A methionine, directly beside the lysine that carries biotin, marked one edge of the site on the target, the biotinyl-binding domain of the biotin carboxyl carrier protein of Pseudomonas aeruginosa acetyl-CoA carboxylase.

The target sequence was: GNVVRSPMVGTFYRAASPTSANFVEVGQSVKKGDILCIVEAMKMMNHIEAEVSGTIESILVENGQPVEFDQPLFTIV

The binder, an antibody Fv, started as: VH: QVQLVQSGAEVKKPGSSVKVSCKASGGTFSTYAIHWVRQAPGQGLEWIGRIWPLDDYTNYNQKFKGRATITADKSTSTAYMELSSLRSEDTAVYYCARVDYGSIYYLEYWGQGTLVTVSS VL: QIQLTQSPSSLSASVGDRVTITCSASSSIYAVYWYQQKPGKAPKAWIYYTSNLQSGVPSRFSGSGSGTDYTLTISSLQPEDFATYYCQQIFSLPRTFGGGTKVEIK

Here is the predicted structure of the unmutated complex.
């Protein structure tokens, strides 16, 4: 399957805000370009988009967790 | 708790290769990178590269010019670093290390180190 | 790629002294990560993302800085603080470390 990786060191967020619904859940279908999460670095919010269409198989990092460059975030099948 | 246990010290001749192992226990192996760092006697720390065992994705410090090969075996939770065409300057303690992103943002676990001595 | 220059390379100080170690980056970065290493042992994660103390690190340690200039400060040096301290950046590959600062206690 496809592995979605962080393009930077930052903090992984599953939603646009603490009160917003998560962008995706395990088992959800996504299309190329759909927003999957945010990685925040130095107050800059970076939307991470699906590069392929498919179904979210796993979410590999928890909300609010730090991630590093190239860290796996999702698997899409 | 994550523990990293490395293979024992090695003495090598110039021009040969060495392969150091790093067995991880505790926590999830496949989703966290294993980094390799070396320290020559009396010197500082130098990053060699890393592997993400999930899909064997690797990154290398170009200084090693393709001499380093980092691999992982998920079935044994073990990462390996092979350094070829050894020179006396490669004499160092080689460490594996892992970042844990759980409740501690940048807790890095380190192996005990493996001394590799390259001498004629 | 990004070089980190630590200063001083070594220092001797008395118990109770305030000690400051600097780490200068060759280009702007978002943060540094500090490690403590005692002789014969692997480095330990000490301060992450510039100013956050790792669990178990005494409150006499602090970190600060931004851009190219970062510091680690020990407010009141203790005998157990004898070690070499390294800064690291992780924002550009290869990851790079400073040359280290050896702290000796007289």
């Amino acid at each position: 399957g496809n592995v979605v990786r962080s393009p930077m060191v930052g903090t992984f967020y599953r939603a646009a805000s603490p009160t917003s619904a998560n962008f995706v859940e395990v088992g959800q279908s996504v299309k190329k370009g759909d927003i999957l999460c945010i990685v925040e670095a130095m107050k800059m919010m970076n939307h991470i988009e699906a590069e392929v269409s498919g179904t979210i198989e796993s979410i590999l990092v928890e909300n609010g967790q730090p991630v590093e460059f190239d860290q796996p975030l999702f698997t899409i099948v | 708790q994550v523990q990293l246990v490395q293979s024992g010290a090695e003495v090598k001749k110039p021009g040969s290769s060495v392969k150091v192992s790093c067995k991880a226990s505790g926590g999830t192996f496949s989703t966290y990178a294993i980094h390799w760092v070396r320290q020559a006697p009396g010197q500082g720390l130098e990053w060699i590269g890393r592997i993400w065992p999930l899909d064997d994705y690797t990154n290398y410090n170009q200084k090693f010019k393709g001499r380093a090969t980092i691999t992982a075996d998920k079935s044994t939770s073990t990462a390996y670093m092979e350094l070829s065409s050894l020179r006396s300057e490669d004499t160092a303690v080689y460490y594996c290390a892992r970042v844990d992103y759980g409740s501690i943002y940048y807790l890095e676990y380190w192996g005990q180190g493996t001394l590799v001595t390259v001498s004629s | 790629q990004i070089q980190l220059t630590q200063s001083p390379s070594s220092l001797s100080a008395s118990v109770g002294d305030r000690v400051t170690i600097t780490c200068s980056a060759s280009s702007s970065i978002y943060a540094v990560y500090w490690y403590q290493q005692k002789p014969g042992k692997a480095p330990k994660a000490w301060i992450y993302y510039t100013s956050n103390l790792q669990s178990g690190v005494p409150s006499r340690f602090s970190g600060s800085g931004s851009g190219t200039d970062y510091t680690l400060t020990i407010s009141s040096l203790q005998p157990e603080d004898f070690a070499t301290y390294y800064c690291q950046q992780i924002f550009s590959l290869p990851r790079t470390f400073g040359g280290g600062t050896k702290v000796e206690i007289k």

Every structure and binding outcome here was predicted by computation, and none came from an assay. Residues were numbered sequentially along each chain, not by an antibody scheme, and those called heavy or light belonged to the binder. Each variant was made from the incumbent, the best design so far, and compared with it.

The first variant changed heavy Trp52 to Phe and heavy Tyr57 to Thr in CDR-H2, and heavy Tyr105 to Leu in CDR-H3. It underperformed the starting design in silico. Each replacement made an aromatic side chain smaller, but neither design could be placed reliably on the target, so no contacts explained the loss.

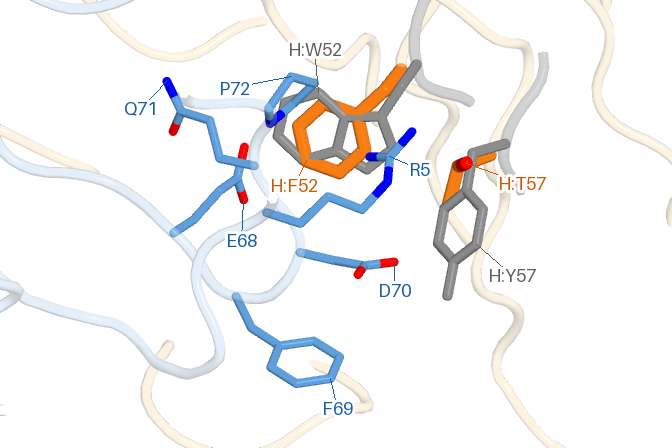
Heavy Trp52 to Phe and Tyr57 to Thr, with old side chains in gray, new ones in orange, and target residues including Arg5, Glu68 and Asp70 in blue. In every panel, a dashed line is a polar contact in that particular model; some don't hold up in repeat predictions, and the text doesn't count them.

Heavy Tyr57 to Asp, heavy Tyr105 to Gly and, in CDR-L3, light Leu93 to Ser together also underperformed in silico. Bulky side chains gave way to small or polar ones, which may have removed useful packing surface, although the binding mode was again uncertain. The starting design remained the incumbent.

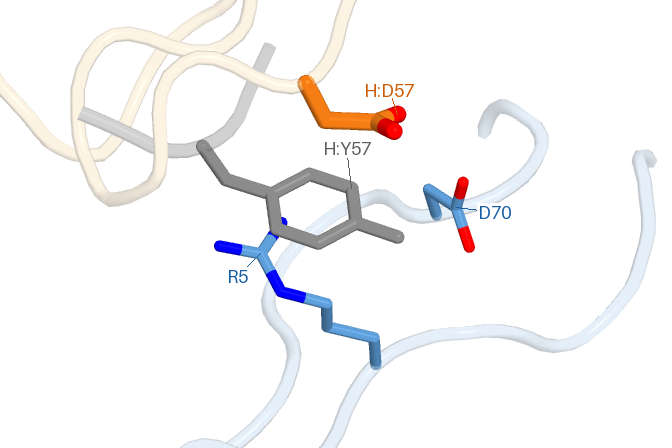
Heavy Tyr57 to Asp, with target Arg5 and Asp70.

The next variant combined heavy Val99 to Arg and heavy Tyr105 to Leu in CDR-H3 with light Tyr30 to Asp in CDR-L1. It outperformed the incumbent in silico, and all three replacements were carried forward. A well-defined complex now emerged. Heavy Arg99 hydrogen-bonded to target Gln71 and the backbone of target Pro66, as a valine side chain could not. Heavy Leu105 rested against the nonpolar target Pro66 and Val67, and light Asp30 lay against target Met42. The gain could not be assigned to any one replacement.

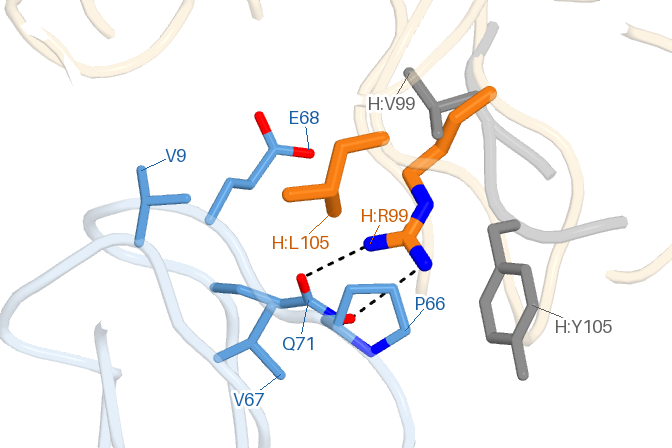
Heavy Tyr105 to Leu and Val99 to Arg, the old binder laid onto the new pose, with target Pro66, Val67 and Gln71.

With heavy Tyr57 to Asp, heavy Leu105 to Pro and light Leu93 to Ser, the design greatly underperformed in silico. In the incumbent, heavy Tyr57 had lain against target Arg5 and Asp70 and hydrogen-bonded to the latter, heavy Leu105 had covered target Pro66 and Val67, and light Leu93 had grazed target Phe69. The variant had no dependable placement. Repulsion between aspartates and a loop constrained by proline were both plausible causes.

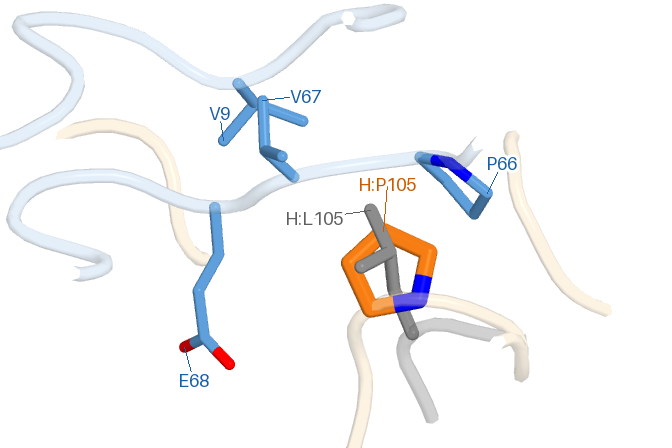
Heavy Leu105 to Pro, with target Val9, Pro66, Val67 and Glu68.

Heavy Arg99 to Gly, heavy Ile104 to Gly and light Asp30 to Tyr roughly matched the incumbent in silico and were not kept. The arginine's hydrogen bonds disappeared, while heavy position 104 still brushed target Pro66 and light position 30 still met target Met42. Meanwhile heavy Tyr101 gained a hydrogen bond to target Glu62 and packing against target Glu62 and Gln65. A more flexible CDR-H3 may have recovered in one place what it lost in another.

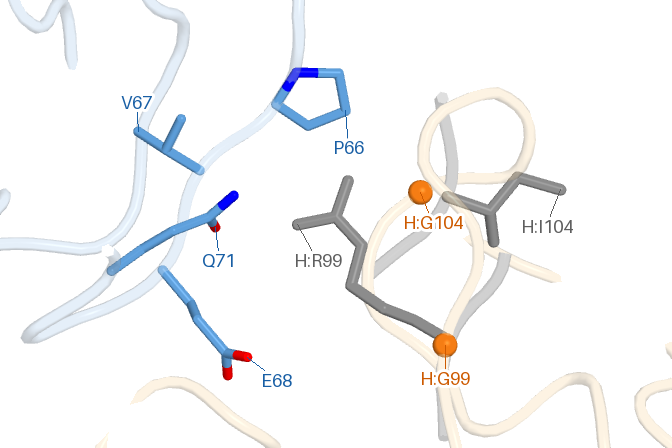
Heavy Arg99 to Gly and Ile104 to Gly, with target Pro66, Val67, Glu68 and Gln71.

A single replacement in CDR-H3, heavy Tyr106 to Gln, outperformed the incumbent in silico by a wide margin and was kept. Neither side chain made lasting contact with the target, and the only new contact was between heavy Ser103 and target Pro66. That hardly explained so large a gain. An indirect effect on the shape of the loop was possible.

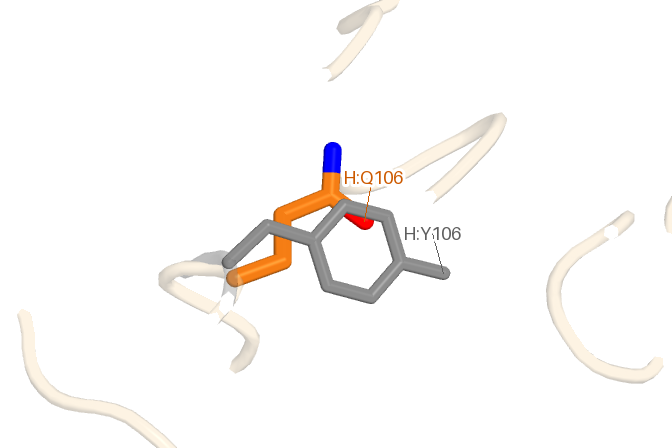
Heavy Tyr106 to Gln, with no target residue near enough to draw.

Heavy Tyr57 to Glu underperformed in silico. The glutamate still lay against target Arg5, but where the tyrosine had packed against target Asp70 and hydrogen-bonded to it, negative charge now faced negative charge. Heavy Asn59 also lost its hydrogen bond to that aspartate, and heavy Ser103 left target Pro66. Repulsion was the likely cause, consistent with both earlier variants that carried aspartate here.

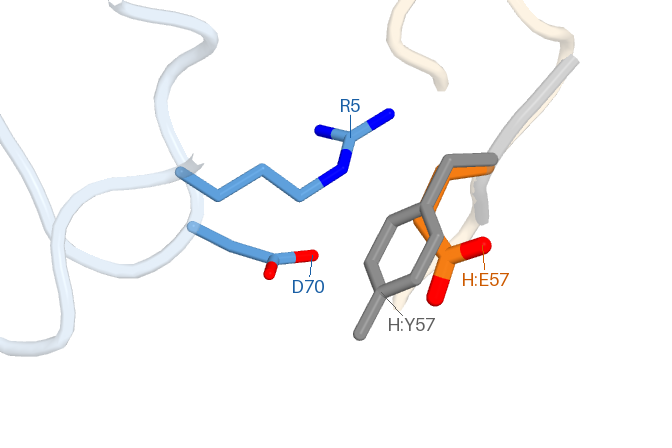
Heavy Tyr57 to Glu, with target Arg5 and Asp70.

Another variant joined heavy Leu54 to Gly in CDR-H2, heavy Ser103 to Thr in CDR-H3 and light Tyr49 to Phe in CDR-L2. In silico it underperformed severely. The leucine had covered the hydrophobic target Val3 and Pro72, and the serine had touched target Pro66 while its backbone hydrogen-bonded to target Gln65. Neither successor held a contact, though light Phe49 packed more closely against target Met42.

The neighbours in CDR-H2 also changed partners. Heavy Asp55 lost target Val3 and its salt bridge to target Arg5, and heavy Trp52 lost target Asp70. Heavy Asp55 and Tyr57 reached target Pro72 instead, and the tyrosine hydrogen-bonded to target Arg5. The leucine may have anchored this loop, but its effect was not isolated.

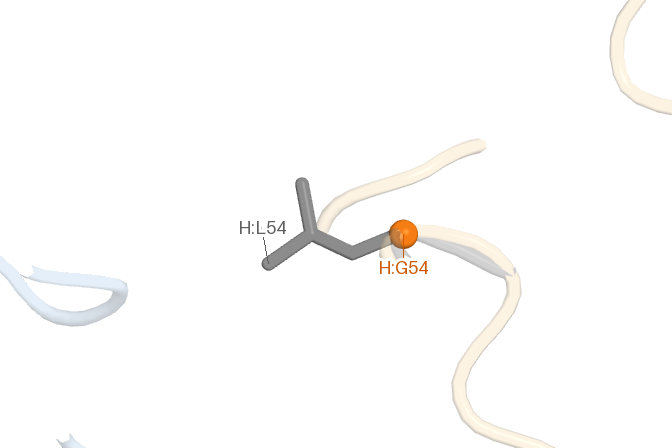
Heavy Leu54 to Gly, the old binder laid onto the new pose, with no target residue close enough to draw.

Changing heavy Arg99 to Leu gave a variant that underperformed in silico. Leucine could not supply the arginine's hydrogen bond to target Gln71 and only grazed target Glu68. Heavy Asp55 lost target Val3, although the backbone of heavy Gly102 gained a hydrogen bond to target Gln65. This polar spot seemed to suit arginine better than a hydrophobic side chain, even if the earlier glycine variant showed that arginine was dispensable alongside other changes.

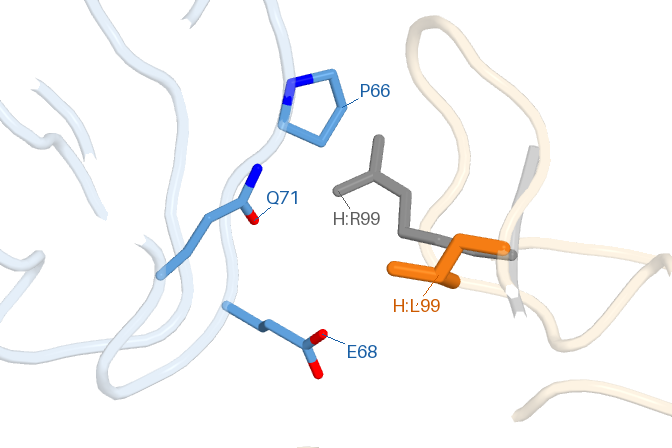
Heavy Arg99 to Leu, with target Pro66, Glu68 and Gln71.

Heavy Leu105 to Gly likewise underperformed in silico. Removing the side chain gave up the packing against target Pro66 and Val67, while heavy Leu54 lost target Val3 and heavy Ser103 lost target Pro66. New contacts did not compensate: a salt bridge from heavy Arg50 to target Asp70, a hydrogen bond from heavy Arg99 to the target Pro66 backbone, and heavy Tyr101 against target Gln65. The nonpolar patch apparently needed covering.

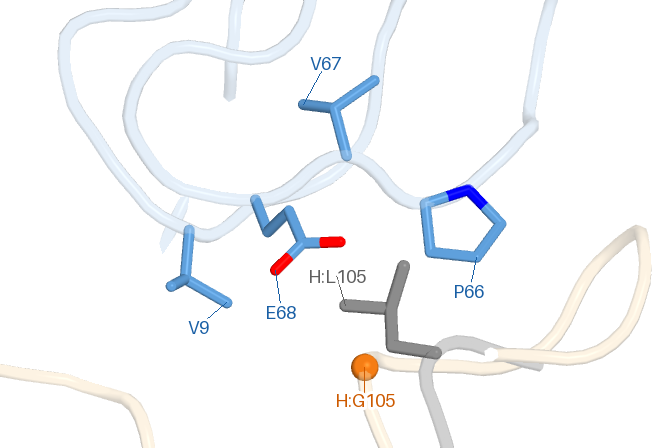
Heavy Leu105 to Gly, with target Val9, Pro66, Val67 and Glu68.

Together, heavy Gly102 to Tyr, heavy Ile104 to Gly and light Phe91 to Tyr slightly outperformed the incumbent in silico, and all were carried forward. Heavy Tyr102 lost the glycine's faint contact with target Gln65 and Pro66, and heavy Gly104 brushed target Pro66 as isoleucine had. In CDR-L3, the ring at light position 91, now bearing a hydroxyl, moved from target Val9 to Met42. Heavy Tyr101 gained packing against target Glu62 and Gln65, and heavy Leu105 against target Glu68, while heavy Ser103 left target Pro66 and light Asp30 left target Met42. This exchange of contacts fitted a small gain without revealing its source.

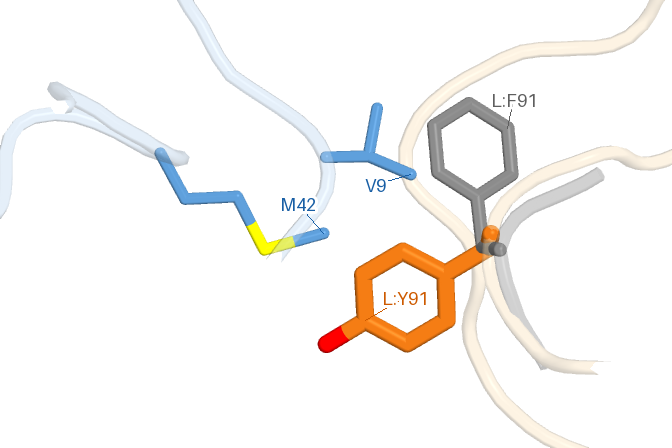
Light Phe91 to Tyr, with target Val9 and Met42.

Heavy Leu105 to Tyr, which restored the starting residue, underperformed by a large margin in silico. Leucine had spanned target Pro66, Val67 and Glu68. Tyrosine kept the proline but reached toward target Val9 and Gly10, hydrogen-bonding to the glycine's backbone. Heavy Arg50 gained a salt bridge to target Asp70, light Tyr49 met target Met42 and light Ile90 met target Val9. However, heavy Leu54 and Asp55 lost target Val3, and light Tyr91 lost target Met42. The larger ring probably disturbed the fit across the interface.

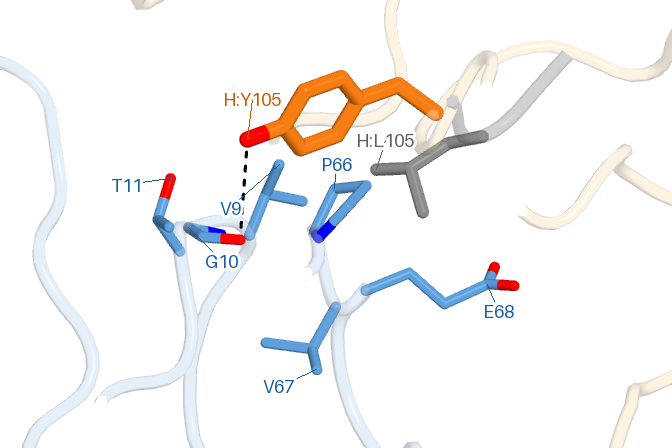
Heavy Leu105 to Tyr, with target residues including Val9, Gly10, Pro66 and Val67.

The variant with heavy Leu105 to Thr also greatly underperformed in silico. The shorter, more polar side chain retained target Glu68 but abandoned target Pro66 and Val67. Heavy Tyr101 lost target Gln65, heavy Tyr102 gained a hydrogen bond to target Glu62, and light Asp30 took over from light Tyr91 at target Met42. Taken with glycine and tyrosine, this suggested that the position needed both the size and the hydrophobicity of leucine.

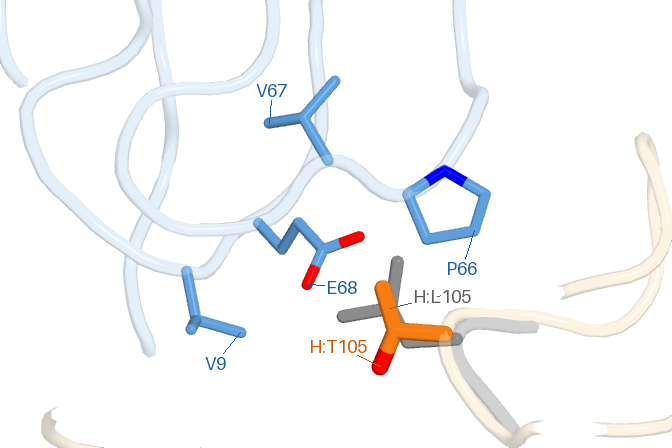
Heavy Leu105 to Thr, with target Val9, Pro66, Val67 and Glu68.

Heavy Trp52 to Gly, heavy Tyr101 to Arg and light Arg95 to His came as a set, which underperformed sharply in silico. The tryptophan's broad ring had covered target Glu68, Asp70, Gln71 and Pro72. The tyrosine had lain against target Glu62 and Gln65 and hydrogen-bonded to the glutamate's backbone. Light Arg95, in CDR-L3, had formed a salt bridge with target Glu68, for which the shorter, mostly neutral histidine was probably a poor substitute. No reliable complex was predicted, so the separate costs stayed unknown.

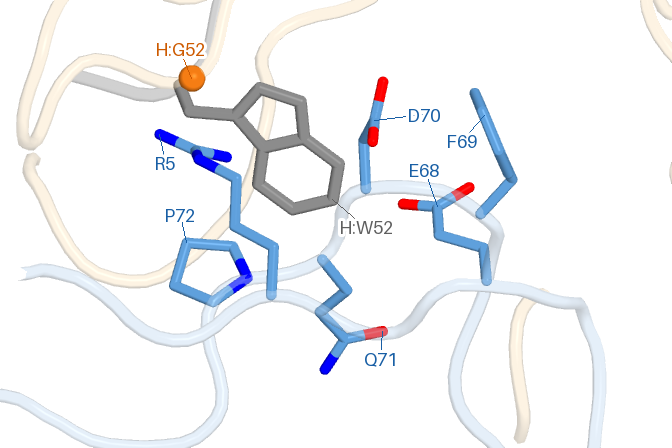
Heavy Trp52 to Gly, with target residues including Glu68, Asp70, Gln71 and Pro72.

At the base of CDR-H3, heavy Leu107 to Phe outperformed the incumbent in silico and was retained. Neither residue engaged the target consistently, and the contacts offered no explanation. The aromatic ring may have supported the loop by packing within the antibody.

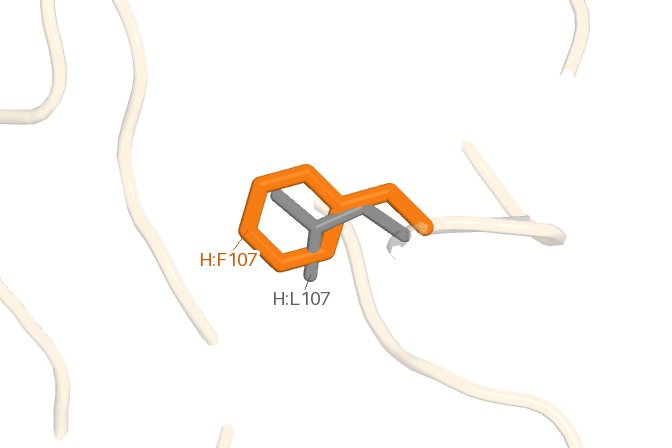
Heavy Leu107 to Phe, with no target residue near enough to show.

A variant carrying heavy Arg50 to Leu and heavy Asn59 to Arg in CDR-H2, with light Tyr91 to Met, greatly underperformed in silico. Leucine forfeited the arginine's salt bridge to target Glu68 and its hydrogen bond to the target Phe69 backbone. Light Met91 only skimmed target Val9 and Met42, where tyrosine had packed against the latter. Heavy Arg59 exchanged a hydrogen bond to target Asp70 for a salt bridge and met target Phe69, and heavy His35 hydrogen-bonded to target Glu68. These gains apparently could not offset the losses, though no replacement was tested alone.

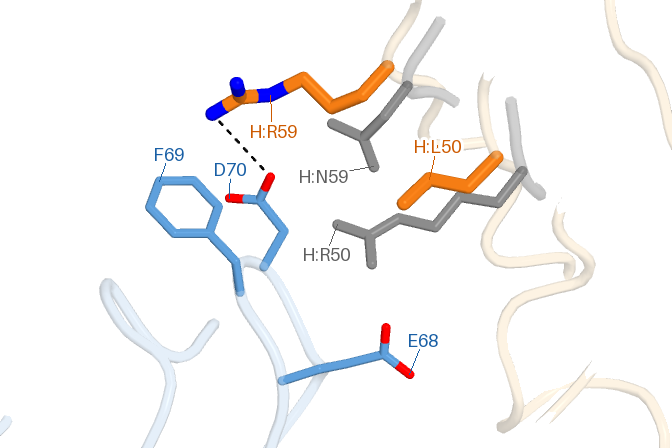
Heavy Asn59 to Arg and Arg50 to Leu, with target Glu68, Phe69 and Asp70.

The best design overall carried heavy Val99 to Arg, Gly102 to Tyr, Ile104 to Gly, Tyr105 to Leu, Tyr106 to Gln and Leu107 to Phe, with light Tyr30 to Asp and Phe91 to Tyr. It far outperformed the starting design in silico, and its interface was predicted with confidence.

Its sequence was: VH: QVQLVQSGAEVKKPGSSVKVSCKASGGTFSTYAIHWVRQAPGQGLEWIGRIWPLDDYTNYNQKFKGRATITADKSTSTAYMELSSLRSEDTAVYYCARRDYYSGLQFEYWGQGTLVTVSS VL: QIQLTQSPSSLSASVGDRVTITCSASSSIDAVYWYQQKPGKAPKAWIYYTSNLQSGVPSRFSGSGSGTDYTLTISSLQPEDFATYYCQQIYSLPRTFGGGTKVEIK

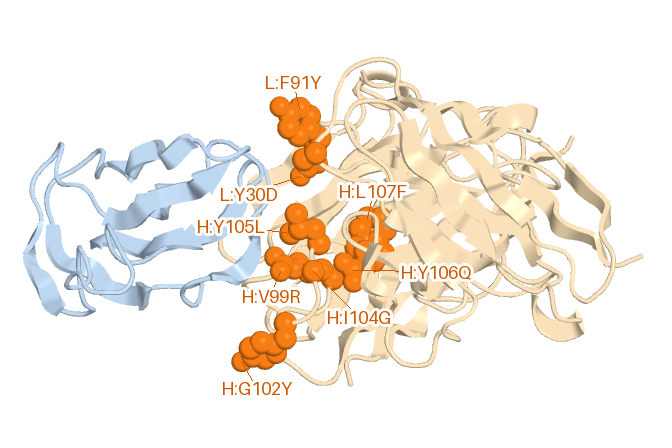
The whole final complex, with the target in pale blue, the binder in pale orange and side chains that differ from the start as orange spheres.

The predictions favored a binder that met the target's stretch from Glu62 to Pro72 with complementary charge and closely fitted packing. Positive side chains, heavy Arg50 and light Arg95, paired with target Glu68, and the negative heavy Asp55 paired with target Arg5. Hydrogen-bond donors served target Asp70 through heavy Tyr57 and Asn59, and target Gln71 and the Pro66 backbone through heavy Arg99. The broad ring of heavy Trp52 covered the centre, flanked by heavy Leu54 on target Val3 and Pro72 and heavy Tyr101 on target Glu62 and Gln65. Light Leu93 met target Phe69, and light Asp30 and Tyr91 met target Met42. Many of these roles rested on modelled contacts or grouped replacements.

The best-isolated preference at the interface was for a medium-sized aliphatic side chain, leucine, at heavy position 105. Away from direct contact, the predictions favored heavy Gln106 and Phe107. They disfavored an acid at heavy position 57, leucine at heavy position 99, a tiny, polar or aromatic residue at heavy position 105, and combinations that stripped out heavy Arg50, Trp52 or Leu54.